# Designing a minibinder for a UDP-glycosyltransferase domain

Our target was a UDP-glycosyltransferases domain-containing protein from Pentapetalae.

Target sequence: MADREEQNHQHIVMLPFMAQGHLIPFLALANQIHRRFGFTITIATTPLNLHHLAAVVAKNPTPSSGIHLFELPLNTSDHGLPPNAENTESLPLNLVVNLFHSSTSLEPPFRALIQNITADQNGRPPLCIISDVFMGWANAVAESFGTVNVTFTTGGAYGTAAYVSLWQHLPHRRRTTDLCKPSINNNLL

Starting minibinder sequence: SDPNSPTITFIISKDKDNIDYVLNLLIELLKDNGYDPDKVSDRYIVIISFKDGKATLFLSVKL

Modelled complex:
Amino acid sequence: MADREEQNHQHIVMLPFMAQGHLIPFLALANQIHRRFGFTITIATTPLNLHHLAAVVAKNPTPSSGIHLFELPLNTSDHGLPPNAENTESLPLNLVVNLFHSSTSLEPPFRALIQNITADQNGRPPLCIISDVFMGWANAVAESFGTVNVTFTTGGAYGTAAYVSLWQHLPHRRRTTDLCKPSINNNLL
Amino acid sequence: SDPNSPTITFIISKDKDNIDYVLNLLIELLKDNGYDPDKVSDRYIVIISFKDGKATLFLSVKL
Repeated sequence: MADREEQNHQHIVMLPFMAQGHLIPFLALANQIHRRFGFTITIATTPLNLHHLAAVVAKNPTPSSGIHLFELPLNTSDHGLPPNAENTESLPLNLVVNLFHSSTSLEPPFRALIQNITADQNGRPPLCIISDVFMGWANAVAESFGTVNVTFTTGGAYGTAAYVSLWQHLPHRRRTTDLCKPSINNNLL
Repeated sequence: SDPNSPTITFIISKDKDNIDYVLNLLIELLKDNGYDPDKVSDRYIVIISFKDGKATLFLSVKL
């Protein structure tokens, strides 16, 4: 037990978008990583979404002691959102854009979380940040701390092809058919 | 999204010392979920791209 903790003491921080269709897959991914590798996982989201996620965790009979939930405050009134409107399920469609834009206000408390984890690990940042495709600012955070950002999405209707166009330059070897043909731009990255 | 046939996609674009470790970790996780790198399948998309000294892995799996 002690020997494994010293060598496998890794911390991953997750940043799902504020929708149940994103929160649940992120929790499932966290459980898989923790079960497979024994890593500590912190999932950061807004208060109401964190409460919903905690209820899902409580219903599972195999609780994971290595999965932590961290609150990122969101002031809905600052973003033209109704009170307690912290996910897409609670919003009329004309206000969903406001929720998307509100995510940038989560960056300062998210940076503080990463800073605290890094300090607790004697200056070593988390192994990686696993962020939702809609949380694009997380890449800059990862760079600031000298860690890796992994963008994660499941079955999203978002233009994954447009995002992947920045990374399309294919290697010499392929295993499967390319389902997307984004443009290659040498000035990106 | 369709919970019966979700697609898992990871996008990593970094020239960091530990990027290979993170990539291999994600590949091991996908193998546990039915990914087989030695088989051609309509359920898997693996694209490795190199641009300006950076490696990008686009790994998509239908579960």

Every structure and binding effect here is a computed estimate that only experiments could confirm.

## 1. F58D

The first mutant, F58D, was disfavored by the calculation. It exchanged an aromatic ring in the binder's third strand for a negative charge. Neither this mutant nor the starting design could be placed reliably on the target, so there were no contacts to explain the result. The starting design remained the running best.

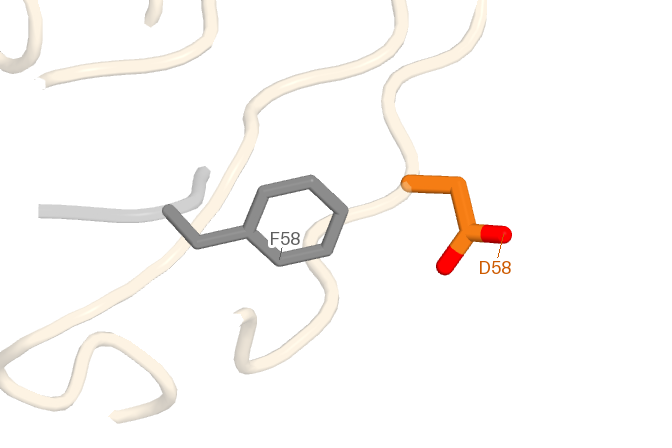
The F58D site, with the earlier binder overlaid on the new pose, shows the old side chain in gray and the new one in orange, with no target residue (blue in these close-ups) near enough to draw. In every panel, a dashed line is a polar contact in that particular model; the text follows the consensus of the predictions, so the two can differ.

## 2. P6A+V40K

With P6A+V40K, the modelled interaction got much stronger, and a defined pose emerged. The binder's new A6, in its first strand, rested against target A162, while its K40, in a loop, found no consistent partner.

Proline lacks a backbone NH and restricts the shape of a strand, so removing it may have helped this segment lie along the target. But the substitutions arrived together, and we could credit neither alone. Both were carried forward.

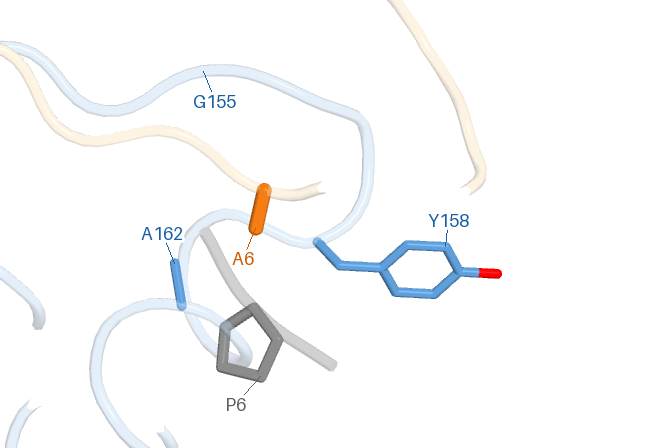
P6A is shown with target G155, Y158 and A162, the earlier binder overlaid on the new pose.

## 3. D15K

Predicted affinity was higher for D15K. In this binder loop, the aspartate had made no lasting contact with the target, and the lysine only grazed target T147.

So light a touch hardly explained the gain. Reversing the charge may have suited the neighborhood of the target's acidic E143, although no salt bridge was seen. K15 joined the running best.

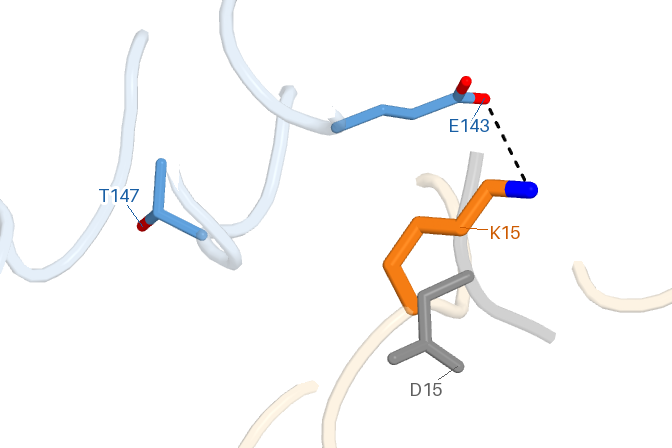
D15K is shown beside target E143 and T147.

## 4. L29A+K40V

The double mutant L29A+K40V was predicted to be severely damaging. In the running best, L29 on the binder's helix nestled against target Q32, I33, R36 and F37, whereas alanine just brushed Q32. The binder's K40 by now lay against target L179 and C180. Restoring valine lost those contacts, and the pose moved.

Shortening a leucine that spanned so much of a target helix was a plausible cause, but the loss of the lysine could also have mattered. We kept neither substitution.

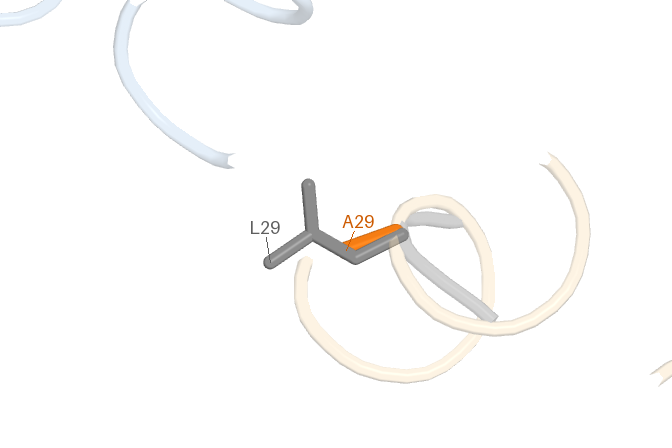
L29A is shown with the earlier binder overlaid on the new pose and no target residue near enough to draw.

## 5. D32P

D32P was expected to reduce affinity. The aspartate, on the binder's helix, had formed a salt bridge with target R36, and proline made no persistent contact. The binder repositioned: its K14 met target V148, and its E28 gained contact with target F37 and a hydrogen bond, involving the backbone, to R36.

Those additions evidently did not compensate. Proline both removed a polar partner for the arginine and could have distorted the helix. The running best kept D32.

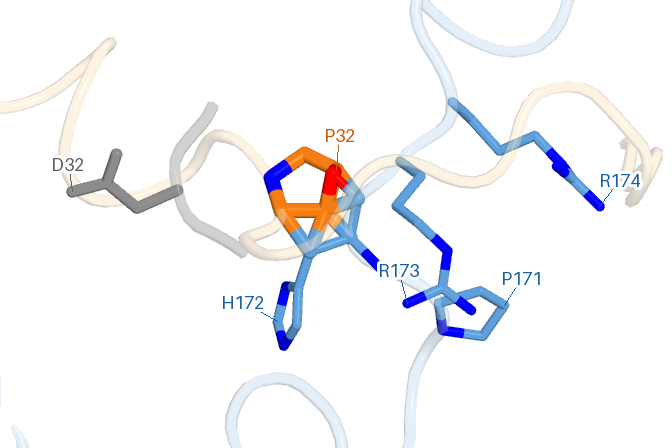
D32P is shown with target P171, H172, R173 and R174, the earlier binder overlaid on the new pose.

## 6. A6T

The calculation strongly disfavored A6T. Alanine in the binder's first strand had been lightly touching target G155, G156 and A161, but with threonine the binder no longer had a dependable pose.

Threonine normally does well in strands, so the likelier problem was local: a branched, polar side chain may not have fitted so close to the target's backbone. With proline also associated with an uncertain pose, this looked like a place for something small and simple. A6 stayed.

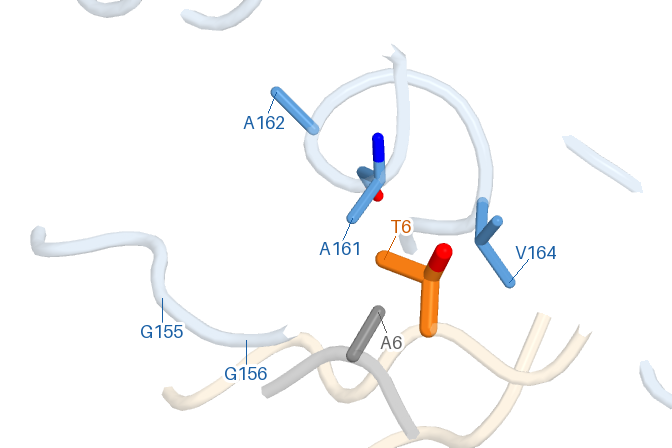
A6T is overlaid on the earlier design's pose, near target G155, G156, A161, A162 and V164.

## 7. D2F

D2F was predicted to be tolerated, with essentially no change. The aspartate, in the loop at the binder's N terminus, had only skimmed target A157. The pose shifted with phenylalanine, but the ring found nowhere to settle. A large hydrophobic group presumably offered little without a surface to cover, and it was not retained.

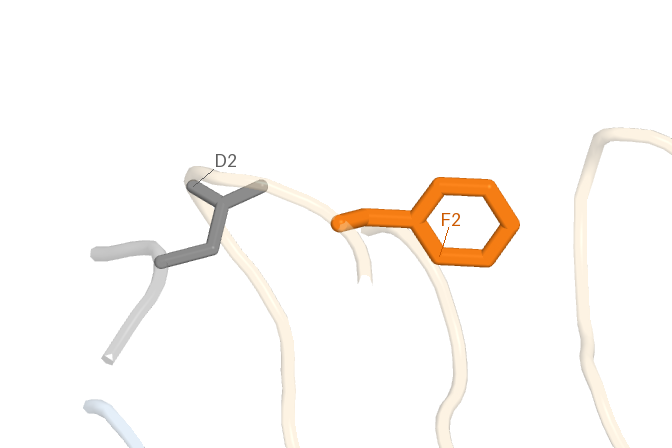
D2F is shown with the earlier binder overlaid on the new pose and no target residue within drawing range.

## 8. L30F

L30F was predicted to be advantageous. Leucine on the binder's helix had leaned on target L166, and phenylalanine engaged the neighboring W167 instead. The pose adjusted, and the binder's S13 lost a hydrogen bond to target N139.

An aromatic ring against tryptophan can bury a broad nonpolar surface, which may have outweighed that loss. F30 became part of the running best.

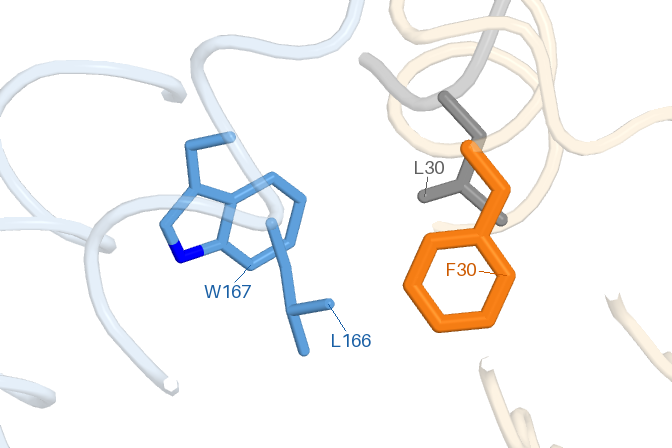
L30F is shown next to target L166 and W167.

## 9. D2Y

Predicted affinity was about the same for D2Y. The binder's aspartate had made glancing contact with target G156 and A157, while tyrosine held on to nothing consistently. Another aromatic residue had therefore made little difference here, suggesting that this end of the binder contributed little through its second side chain. D2 remained.

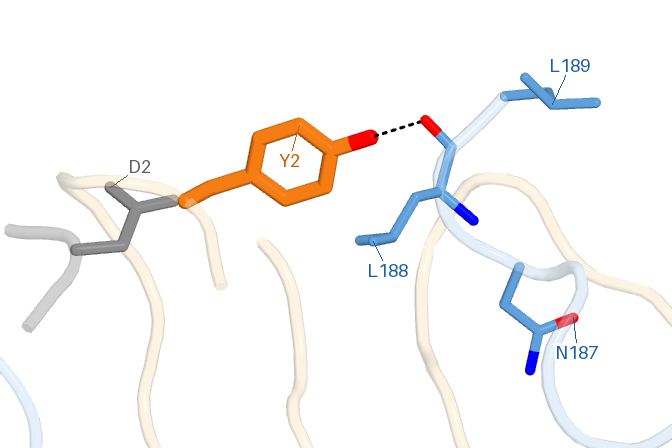
D2Y is shown with target N187, L188 and L189, the earlier binder overlaid on the new pose.

## 10. D32N

D32N left the modelled interaction roughly unchanged. The binder's aspartate had made its salt bridge to target R36 and also touched R174. Asparagine stayed against R36, without the charge pairing. Elsewhere, binder S13 recovered its hydrogen bond to target N139, and binder E28 settled against target R36 and F37.

The salt bridge thus appeared dispensable, perhaps because other contacts made up for it. This also suggested that proline's earlier cost came from more than lost charge. The running best was unchanged.

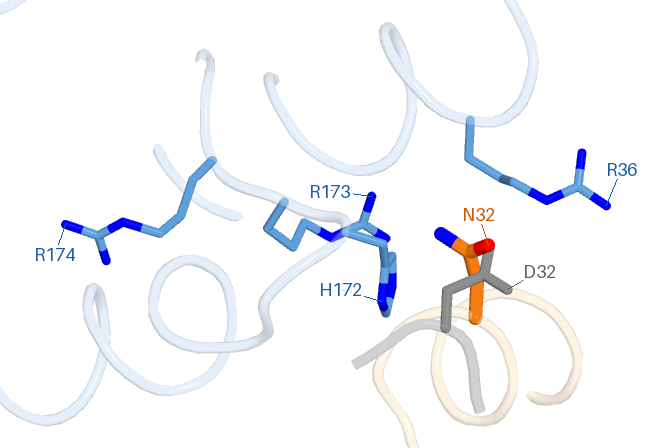
D32N is shown among target R36, H172, R173 and R174.

## 11. F30Y

F30Y was expected to reduce affinity sharply. Phenylalanine on the binder's helix had sat against target W167, and with tyrosine the binder could no longer be positioned with confidence.

The only chemical difference was a hydroxyl group. It may have crowded the site or been buried without a hydrogen-bonding partner, which would fit the acceptance of nonpolar leucine and phenylalanine here. We stayed with F30.

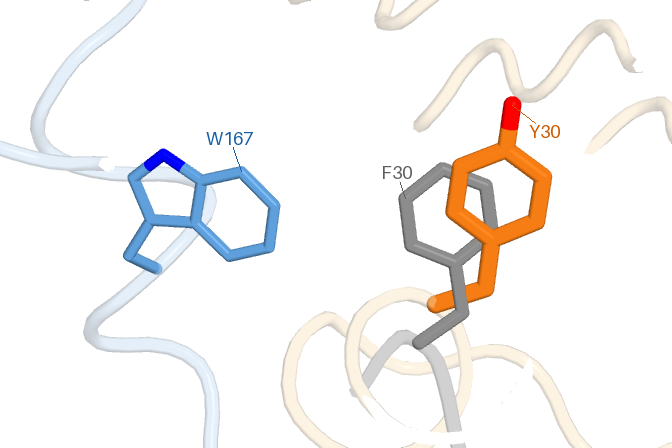
F30Y is overlaid on the earlier design's pose beside target W167.

## 12. K14G

The modelled interaction got stronger with K14G. In the loop after the binder's first strand, lysine had lain against target E143, whereas glycine made only faint contact with T147. Farther along the interface, target Y163 exchanged its contact with binder I8 for one with binder A6.

These contacts gave no obvious reason for the gain. Glycine can adopt backbone angles that other residues resist, so it may have let the loop and strand sit more comfortably. G14 was carried forward.

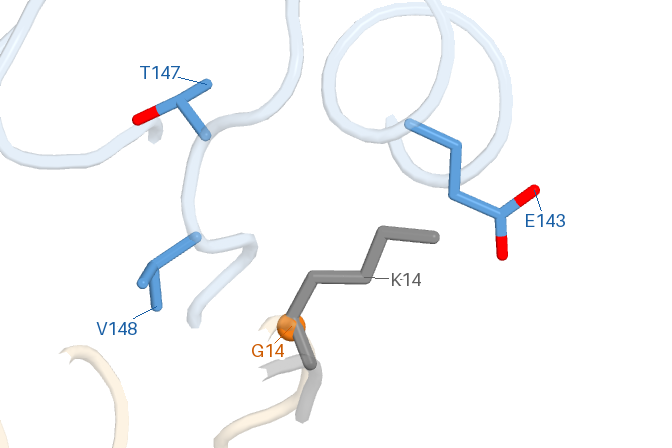
K14G is shown near target E143, T147 and V148.

## 13. R43Y

The calculation neither favored nor disfavored R43Y. Arginine in this binder loop had no regular target partner. Tyrosine reached target H172, and binder V61 picked up a contact with target L170. Notice that new contacts alone did not bring a predicted benefit, possibly because these were peripheral. The running best kept R43.

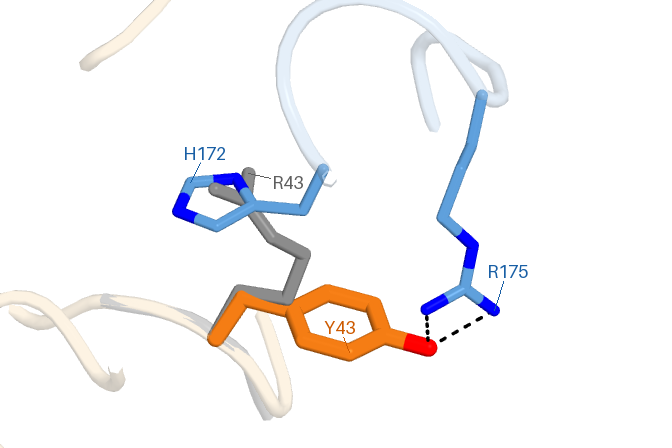
R43Y is shown with target H172 and R175, the earlier binder overlaid on the new pose.

## 14. F10D+G34A

Predicted affinity was far lower for F10D+G34A, and no reliable pose survived. F10, in the binder's first strand, had covered a hydrophobic patch formed by target L29, V150 and F152. The binder's G34, in the loop after its helix, had no stable target contact.

Putting a charge into that greasy patch was the natural suspect. Still, glycines at helix ends often support a turn, so alanine might have done harm too. Neither substitution was kept.

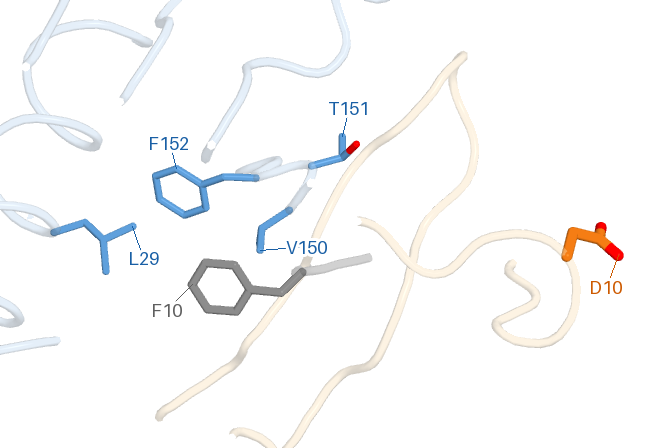
F10D is overlaid on the earlier design's pose, with target L29, V150, T151 and F152.

## 15. E28R

E28R was predicted to be tolerated, without a clear gain or loss. Glutamate on the binder's helix had formed a salt bridge with target R36, and arginine lay against target F37 instead. Its long side chain may have traded charge pairing for similarly useful contact with the ring. E28 stayed in the running best.

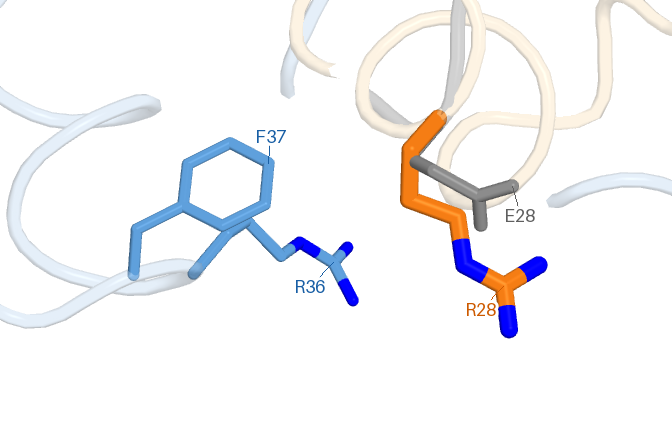
E28R is shown beside target R36 and F37.

## 16. V22L+G34I

V22L+G34I made the modelled interaction much weaker. Valine on the binder's helix had fitted against target L127 and V148, and leucine kept both while adding C128. Isoleucine at binder position 34, like glycine, had no sustained target contact.

The pose shifted, and although binder E28 gained contact with target R36 and F37, the losses were widespread. Binder I8 left target L166, binder D32 lost its salt bridge to R36, and binder N33 lost its hydrogen bond to target Q32. The larger leucine may have pushed the helix away, or isoleucine may have strained the turn. Both mutants that replaced G34 fared poorly, but neither isolated it. These substitutions were dropped.

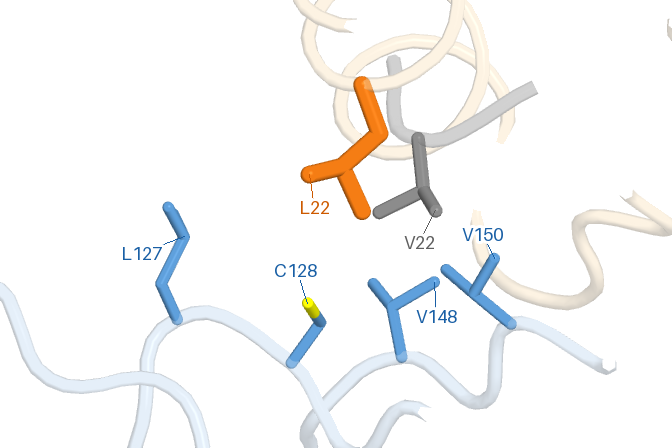
V22L is shown with target L127, C128, V148 and V150.

## What this target wants from a binder

The best design overall carried P6A+K14G+D15K+L30F+V40K. It was strongly favored over the start by the calculation, and its predicted interface was confident.

Final minibinder sequence: SDPNSATITFIISGKKDNIDYVLNLLIELFKDNGYDPDKKSDRYIVIISFKDGKATLFLSVKL

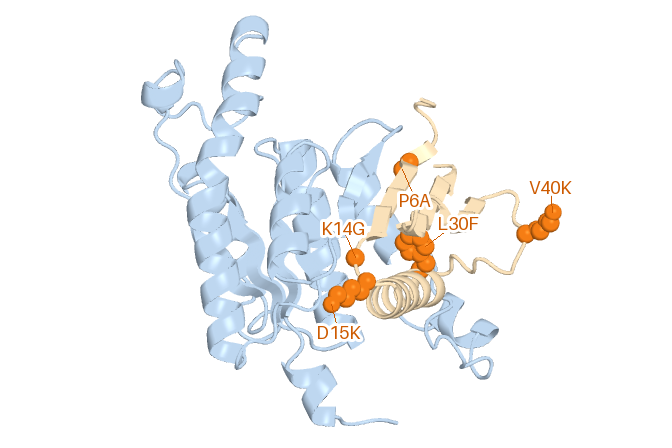
The final complex is shown with the target in pale blue, the binder in pale orange and the side chains that differ from the start as orange spheres.

The predictions favored a binder that laid a strand alongside the target's own. Binder S5, T7, T9, I11 and S13 made backbone hydrogen bonds with target A157, G155, T153, T151 and N149, respectively. Between them, the side chains were nonpolar: a small A6 against target Y163 and L166, I8 against F152, L166 and W167, F10 against L29, V150 and F152, and I12 against V150.

The binder's helix supplied more hydrophobic contact. Its Y21 and V22 met target L127, its L25 met F37 and F39, and its L29 lay along Q32, I33 and R36. At binder position 30, phenylalanine was preferred against target W167. Binder E28 and D32 paired with target R36, though either charge could be replaced individually at little predicted cost. In the loop after the first strand, the calculation favored glycine at 14 and lysine at 15.

The predictions argued against threonine at binder position 6, tyrosine at 30 and proline at 32, and found nothing to gain from aromatics at 2 or 43. More tentatively, because the evidence came from paired substitutions, they favored avoiding proline at 6 and keeping F10, V22, L29, G34 and K40.